The surface this nanobody covers on its target, a peptidase inhibitor family I36 protein from Pilimelia terevasa, is a stretch of beta strands and adjoining loops, where exposed backbone lies among aromatic, aliphatic and charged side chains. Nothing here is measured in a lab: the structures are predicted, and each effect is judged from the computed interface.

Target sequence: MNRVTKMTVGASALLALLAPAVPANAADSALGWDCPEGKSCYYDGHEGTGRFWVAPSCGSFDLGRMNPPQNDKLNSVRNRGSGKVHLYNWIGSWDHVANFYPDSAGNLPQSVSNIVDRVVIDC

Starting nanobody: EVQLVESGGGLVQAGGSLRLSCAASGSIFSIYPVGWYRQAPGKQRVVVASISRFGVINYSNSVKGRFTISRDNAKNTVYLQMNSLKPEDTAVYYCWLEPRPYKEYWGQGTQVTVSS

Computed backbone of the complex, before any changes:
């Protein structure tokens, strides 16, 4: 009686709780590209892995002025917002790296990996 | 001063492939963002794919995994390889080039029609 009760409450229930936490609707999005609708999302890894920032609004954002600083991390972007995203690197002036258009996503190649300092999002 | 000429559009069955080309006049093609918009009947133009001077590529979610953008700077040409085409890909496809913010040069467009 007690042994059966313990097995019923045991690890299976804990594993089931962890397993259902995986969002089923993530299959409609690319694997690893988690991003709230209407937002733009910024990832430390390629293919939308390691999300470190979701932009709160349109406007200009200096990643190095965040706490902690995030200006050496960017390797992919997903834009689910309506504004064009502009990426800049500081080299004594603002050097334009790329745009990410509404409903688009992509990786930064190694030549511009981990260099983006500013994100500007059109209102 | 910059001219963009698209080619490669046409009629294709669903599941088929097309390759669009856009030849640009001018010597500075290689340093500007280039890409493809499309405009389906009754809809606004939307970006399909773009490539920056550093080779940063982005795709719209609807075409990712099916379409591939590339460019050949020696030929001043950008390409869009479209595989696994669907009827919803039916649109006029426009090549564009953006030498500076808010200044875009556009091609005439090429019709792509995907029959079911």
């Amino acid at each position: 009686m007690n042994r059966v009760t313990k097995m019923t409450v045991g690890a299976s229930a804990l594993l089931a709780l962890l397993a259902p936490a995986v969002p089923a609707n993530a299959a409609d999005s690319a694997l690893g590209w988690d991003c709230p609708e209407g937002k733009s999302c910024y990832y430390d890894g390629h293919e939308g892995t390691g999300r470190f920032w979701v932009a709160p609004s349109c406007g200009s954002f200096d990643l190095g002025r965040m706490n902690p600083p995030q200006n050496d991390k960017l390797n992919s972007v997903r834009n689910r917002g309506s504004g064009k995203v502009h990426l800049y690197n500081w080299i004594g002036s603002w050097d334009h790296v790329a745009n990410f258009y509404p409903d688009s996503a992509g990786n930064l190649p190694q030549s511009v990996s981990n260099i983006v300092d500013r994100v500007v999002i059109d209102c | 001063e910059v001219q963009l000429v698209e080619s490669g559009g046409g009629l294709v069955q669903a599941g088929g492939s097309l390759r669009l080309s856009c030849a640009a006049s001018g010597s500075i093609f290689s340093i500007y963002p280039v890409g493809w918009y499309r405009q389906a009947p009754g809809k606004q133009r939307v970006v399909v794919a773009s490539i920056s001077r550093f080779g940063v590529i982005n795709y719209s979610n609807s075409v990712k995994g099916r379409f591939t953008i590339s460019r050949d700077n020696a030929k001043n040409t950008v390409y869009l390889q479209m595989n696994s085409l669907k009827p919803e890909d039916t649109a006029v496809y426009y090549c564009w080039l953006e030498p500076r913010p808010y200044k875009e040069y556009w091609g005439q467009g090429t019709q792509v029609t995907v029959s079911s």

Numbering is sequential along each chain, with no antibody scheme. Each candidate is compared with the parent sequence, meaning the best design so far.

The first candidate pairs p.Val56Trp with p.Glu98Ser. In CDR2, Val56 packs against target Ala98, Phe100, Leu108 and Pro109; in CDR3, Glu98 forms a salt bridge with target Lys84 and a hydrogen bond with target Tyr101. When these swaps are introduced, the predicted complex is much weaker. No reliable pose emerges. Tryptophan may overfill the hydrophobic patch, and serine lacks glutamate's charge and reach.

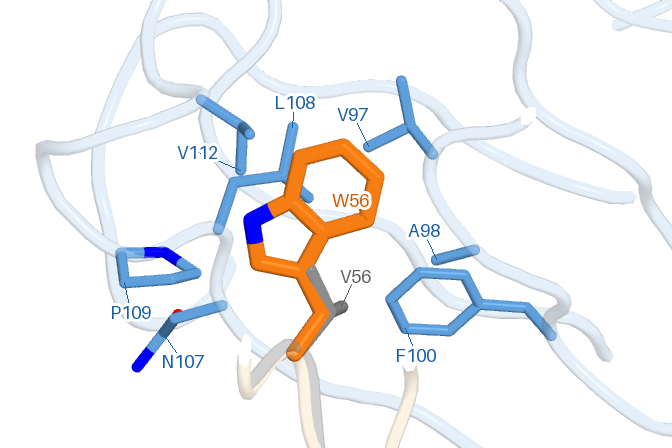
p.Val56Trp laid onto the parent pose near target Phe100, Leu108 and Pro109, with the old side chain gray, the new one orange and target residues blue. Each close-up shows one of several predicted models, with close polar atoms joined by dashes; the text goes by what most predictions agree on, which may be fewer bonds.

Next come p.Ser52Val and p.Gly55Ala in CDR2. Ser52 hydrogen-bonds to the backbone of target Val97 and rests on target Ala98, while Gly55 grazes target Pro109. This binder is predicted to bind far more weakly than the parent, with no dependable placement. Valine has no hydroxyl for that bond, and alanine may restrict the loop's turn.

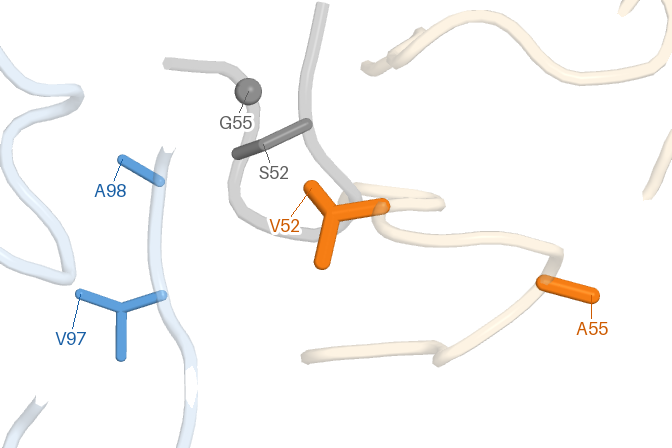
p.Ser52Val and p.Gly55Ala beside target Val97 and Ala98.

Also in CDR2 are p.Phe54Tyr and p.Ile57Phe. Phe54 lies against target Val97 and Val112, and Ile57 only brushes target Phe100 and Ala105 through Asn107. After these swaps, the modeled binder holds on more loosely. Tyr54 keeps its packing and adds a hydrogen bond and packing with target Asp95, Phe57 remains peripheral, and binder Asn58 stops packing on target Ser104. These contacts do not clearly explain the decline.

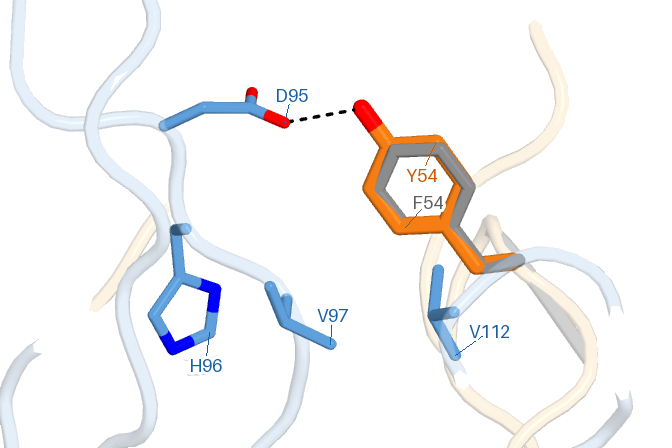
p.Phe54Tyr among target Asp95, Val97 and Val112.

Take p.Ile57Asn with p.Asn58Lys. Unlike its peripheral neighbor, CDR2's Asn58 is well engaged, hydrogen-bonding to target Ser104 and the Asn99 backbone and packing on target Phe100 and Ser104. As modeled, the pair severely impairs binding and leaves the pose uncertain. A long, charged lysine may fit poorly against the strand.

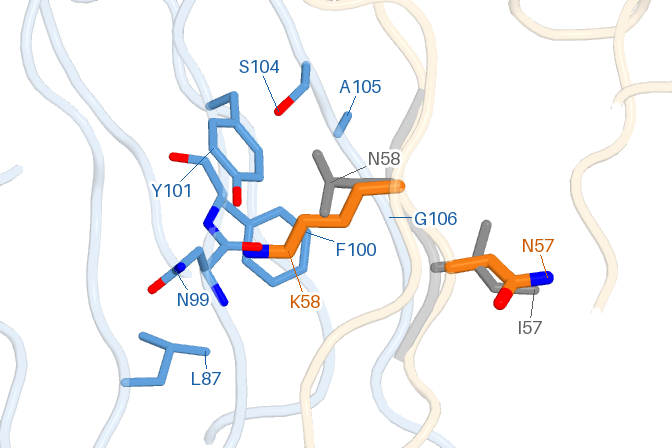
p.Asn58Lys and p.Ile57Asn laid onto the parent pose near target Asn99, Phe100 and Ser104.

Another candidate combines p.Ser50Asp and p.Val56Ile. CDR2's Ser50 sits against target Tyr101, and Val56 occupies the hydrophobic patch. Against the target, this form is predicted to perform worse than the parent. It has no trustworthy pose, but burying a charge beside the ring or crowding the patch could be responsible.

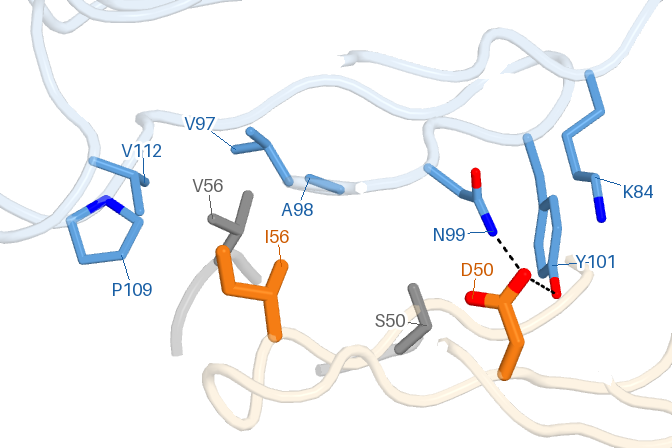
p.Val56Ile and p.Ser50Asp near target Ala98, Tyr101 and Pro109.

The swaps p.Asn58Tyr and p.Glu98Leu replace the binder's polar links to target Asn99 and Ser104, and to target Lys84 and Tyr101, respectively. With both introduced, the computed complex is far weaker and its arrangement unresolved. Leucine cannot pair with lysine, and tyrosine may be too bulky.

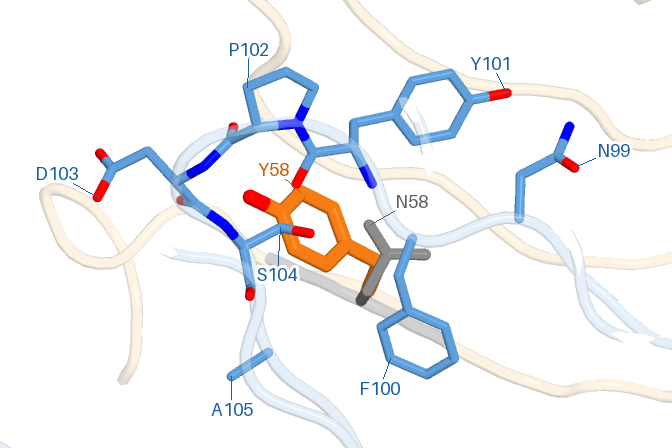
p.Asn58Tyr laid onto the parent pose near target Asn99, Phe100 and Ser104.

Now consider p.Tyr59Gln with p.Glu98Pro. CDR2's Tyr59 makes a backbone-to-backbone hydrogen bond with target Ala105, and Glu98 pairs with target Lys84. Predicted binding is much weaker than the parent's, without a credible pose. Glutamine could keep a backbone bond, so suspicion leans toward proline, which removes the charge and constrains CDR3.

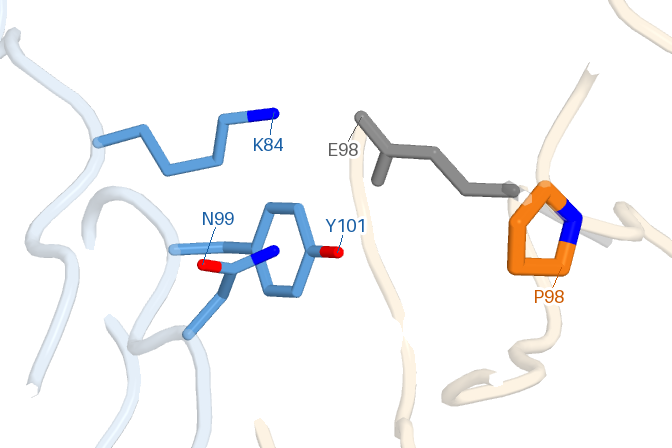
p.Glu98Pro laid onto the parent pose near target Lys84, Asn99 and Tyr101.

With p.Ser52Leu and p.Phe54Gly, the swaps fall on the serine bonded to target Val97 and the ring covering target Val97 and Val112. The resulting binder is expected to hold on far more loosely. The model cannot place it, plausibly because both a hydroxyl and a hydrophobic cover are gone.

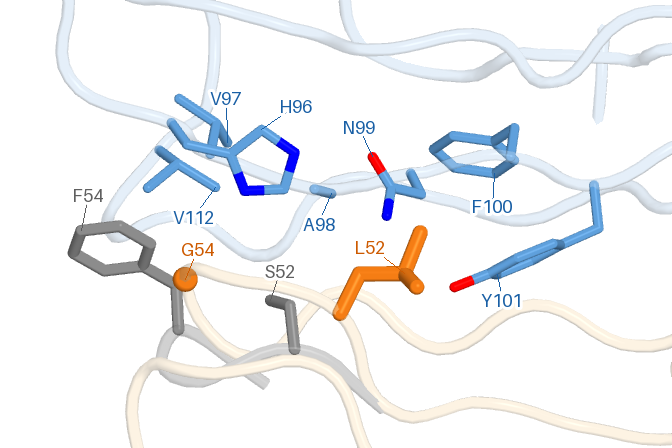
p.Phe54Gly and p.Ser52Leu laid onto the parent pose near target Val97, Ala98 and Val112.

Here p.Phe54Gly joins p.Asn58Asp, changing the contacts with the target's two valines and its Asn99 backbone. In the model, this greatly impairs binding, and no firm pose appears. Aspartate matches asparagine in size but is charged and cannot donate a side-chain hydrogen bond. The missing ring could also account for the result.

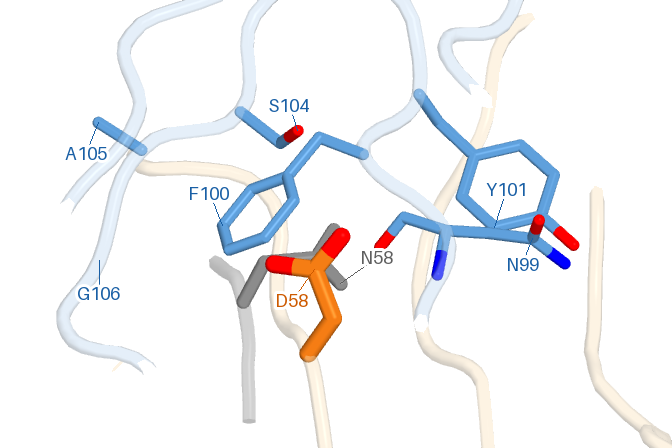
p.Asn58Asp beside target Asn99, Phe100 and Ser104.

The pair p.Arg53Glu and p.Asn58Phe alters CDR2's salt bridge to target Asp95 and its contact around target Phe100. This form performs far worse in the prediction, with its position undetermined. Glutamate could repel the aspartate, and phenylalanine may crowd the strand.

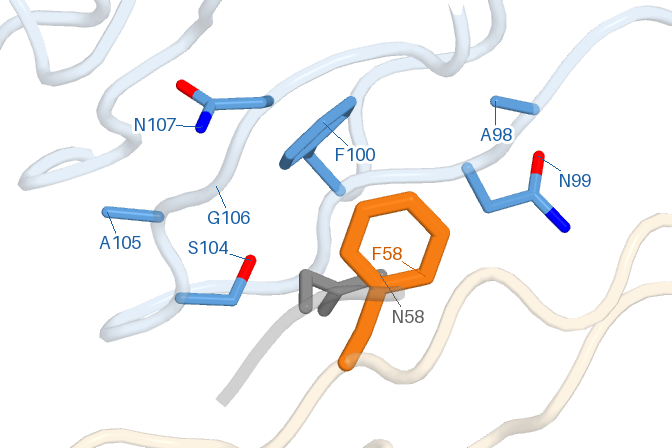
p.Asn58Phe near target Asn99, Phe100 and Ser104.

The same positions, facing target Asp95 and Phe100, then receive p.Arg53Asn and p.Asn58Tyr. The predicted complex is weaker than the parent's and again lacks a convincing pose. The smaller setback would fit a neutral residue being easier than an acid near target Asp95, though the rings at 58 also differ.

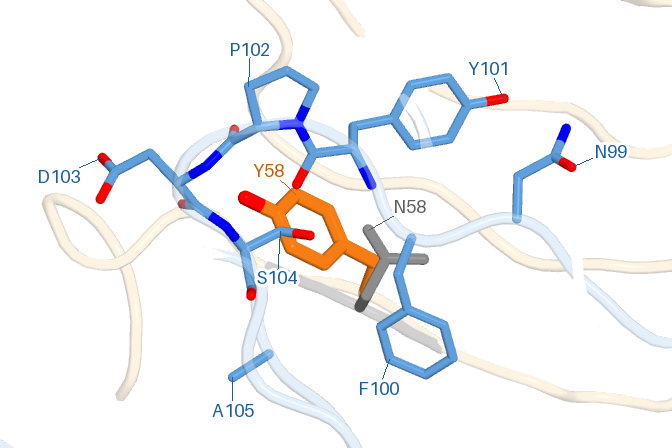
p.Asn58Tyr laid onto the parent pose near target Phe100, Tyr101 and Ser104.

Next, p.Ser50Leu accompanies p.Val56Ile, at the contacts with target Tyr101 and the hydrophobic patch. This binder is computed to bind far more weakly, with no settled pose. Since the isoleucine costs less alongside Asp50, leucine seems the poorer fit at 50, perhaps through bulk.

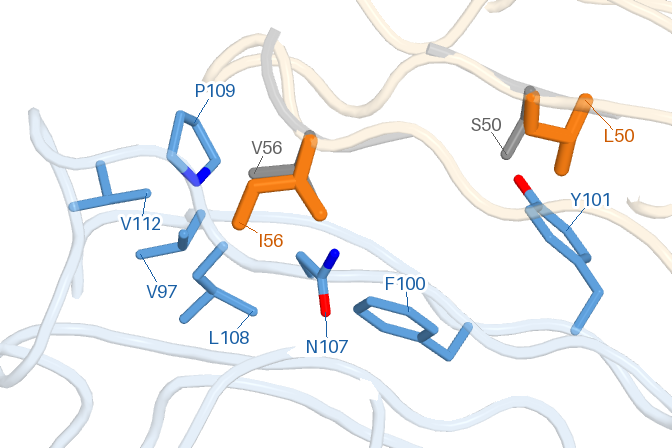
p.Val56Ile and p.Ser50Leu laid onto the parent pose near target Phe100, Tyr101 and Leu108.

The swaps p.Ser52Phe and p.Val56Ser change two binder residues that both touch target Ala98. Afterward the predicted grip is much looser and the pose unreliable. Like valine and leucine, phenylalanine at 52 adds bulk and removes the hydroxyl, while serine at 56 offers little hydrophobic surface.

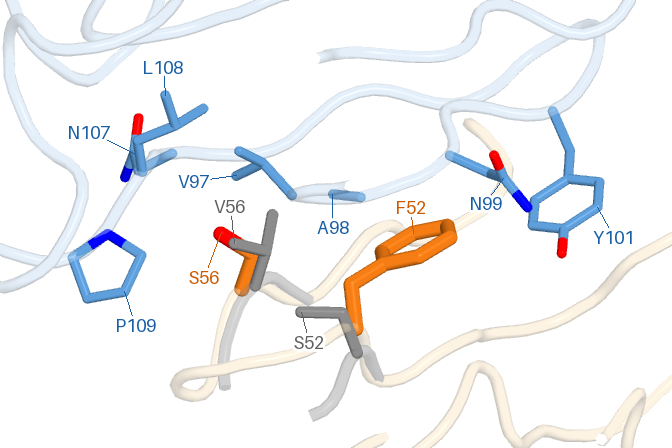
p.Val56Ser and p.Ser52Phe laid onto the parent pose near target Val97, Ala98 and Leu108.

Then come p.Asn58Ala and p.Pro101Ile. Asn58 bonds to target Asn99 and Ser104, whereas CDR3's Pro101 has no steady contact. As modeled, the pair greatly enhances binding, and it becomes the parent sequence. Ala58 keeps only the packing on target Phe100, and Ile101 skims target Tyr88. The asparagine's hydrogen bonds are thus dispensable here. A small neutral residue may seat better at 58, or removing proline may relax CDR3; neither swap is tested alone.

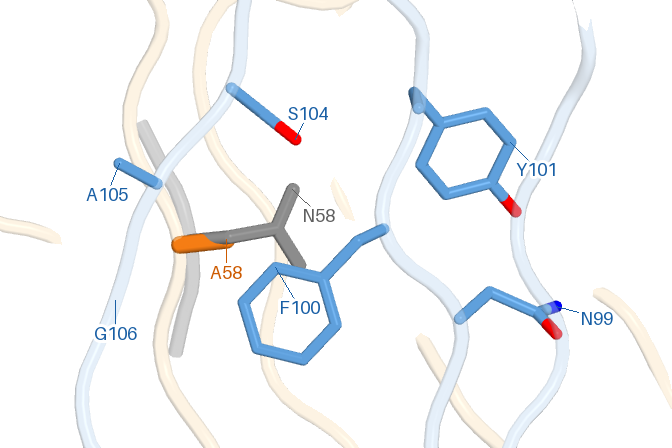
p.Asn58Ala beside target Asn99, Phe100 and Ser104.

On that parent, p.Phe54Tyr is paired with p.Trp96Tyr. Phe54 covers target Val97 and Val112, and CDR3's Trp96 packs on target Tyr101. This form is predicted to perform better, so both swaps carry forward. Each tyrosine keeps the packing and adds a hydrogen bond, Tyr54 to target Asp95 and Tyr96 to target Tyr101. Binder Ile101 now packs on target His86, while Arg53 loses its salt bridge. The new hydroxyls plausibly help, but Tyr54 also appears in an earlier losing pair, so its contribution is uncertain.

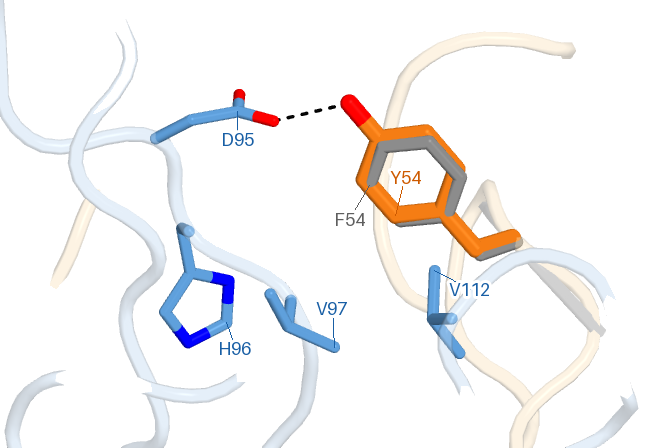
p.Phe54Tyr near target Asp95, Val97 and Val112.

The next candidate has p.Val56Ser and p.Tyr96Trp, replacing the valine in the hydrophobic patch and the tyrosine bonded to target Tyr101. With these introduced, the modeled complex is much weaker and has no secure pose. Earlier parents dock with tryptophan at 96, which suggests that lost packing at 56 is the larger problem.

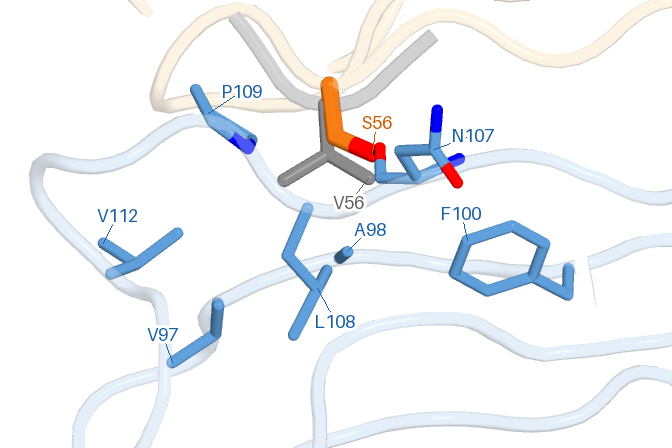
p.Val56Ser near target Ala98, Phe100, Leu108 and Pro109.

Consider p.Ile28Asn and p.Ile57Asp. CDR1's Ile28 has no steady contact, and Ile57 lightly touches target Ala105 through Asn107. This binder is predicted to bind more strongly and becomes the parent. Both new residues stay as peripheral as the old ones, while framework Lys64 gains packing on target Trp33. Polar side chains may suit these positions, but the contacts leave the gain unexplained.

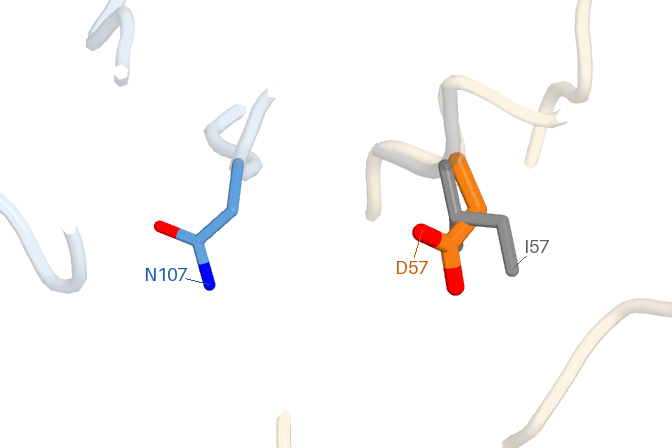
p.Ile57Asp beside target Asn107.

That candidate is the overall best, with a confidently modeled interface and a predicted result far better than the start. It carries p.Ile28Asn, p.Phe54Tyr, p.Ile57Asp, p.Asn58Ala, p.Trp96Tyr and p.Pro101Ile.

Final sequence: EVQLVESGGGLVQAGGSLRLSCAASGSNFSIYPVGWYRQAPGKQRVVVASISRYGVDAYSNSVKGRFTISRDNAKNTVYLQMNSLKPEDTAVYYCYLEPRIYKEYWGQGTQVTVSS

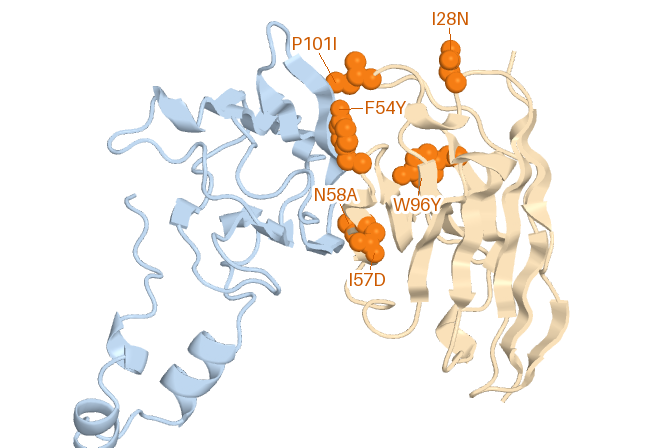
The final complex, with the target pale blue, the binder pale orange and side chains that differ from the start as orange spheres.

Since every swap comes paired, preferences at single positions are inferences. Along the target's strands, the predictions favor a closely fitting CDR2: a small hydroxyl at binder 52 for the Val97 backbone, an aromatic at 54 over Val97 and Val112, valine at 56 in the Ala98, Phe100, Leu108 and Pro109 patch, and alanine at 58 against Phe100. Binder 59 and 61 add backbone bonds to target Ala105 and Asp103.

Around target Tyr101, they favor binder Val47, a small Ser50 and Tyr96, with hydrogen bonds from Glu98 and Glu104. Binder Glu98 also pairs with target Lys84, while binder Ile101 meets target His86 and binder Tyr102 meets target Asp122. Binder 28 and 57 can be polar. The predictions argue against extra bulk at binder 50, 52 and 56, serine at 56, rings or charges at 58, an acid at 53, and losing either the ring at 54 or the acid at 98.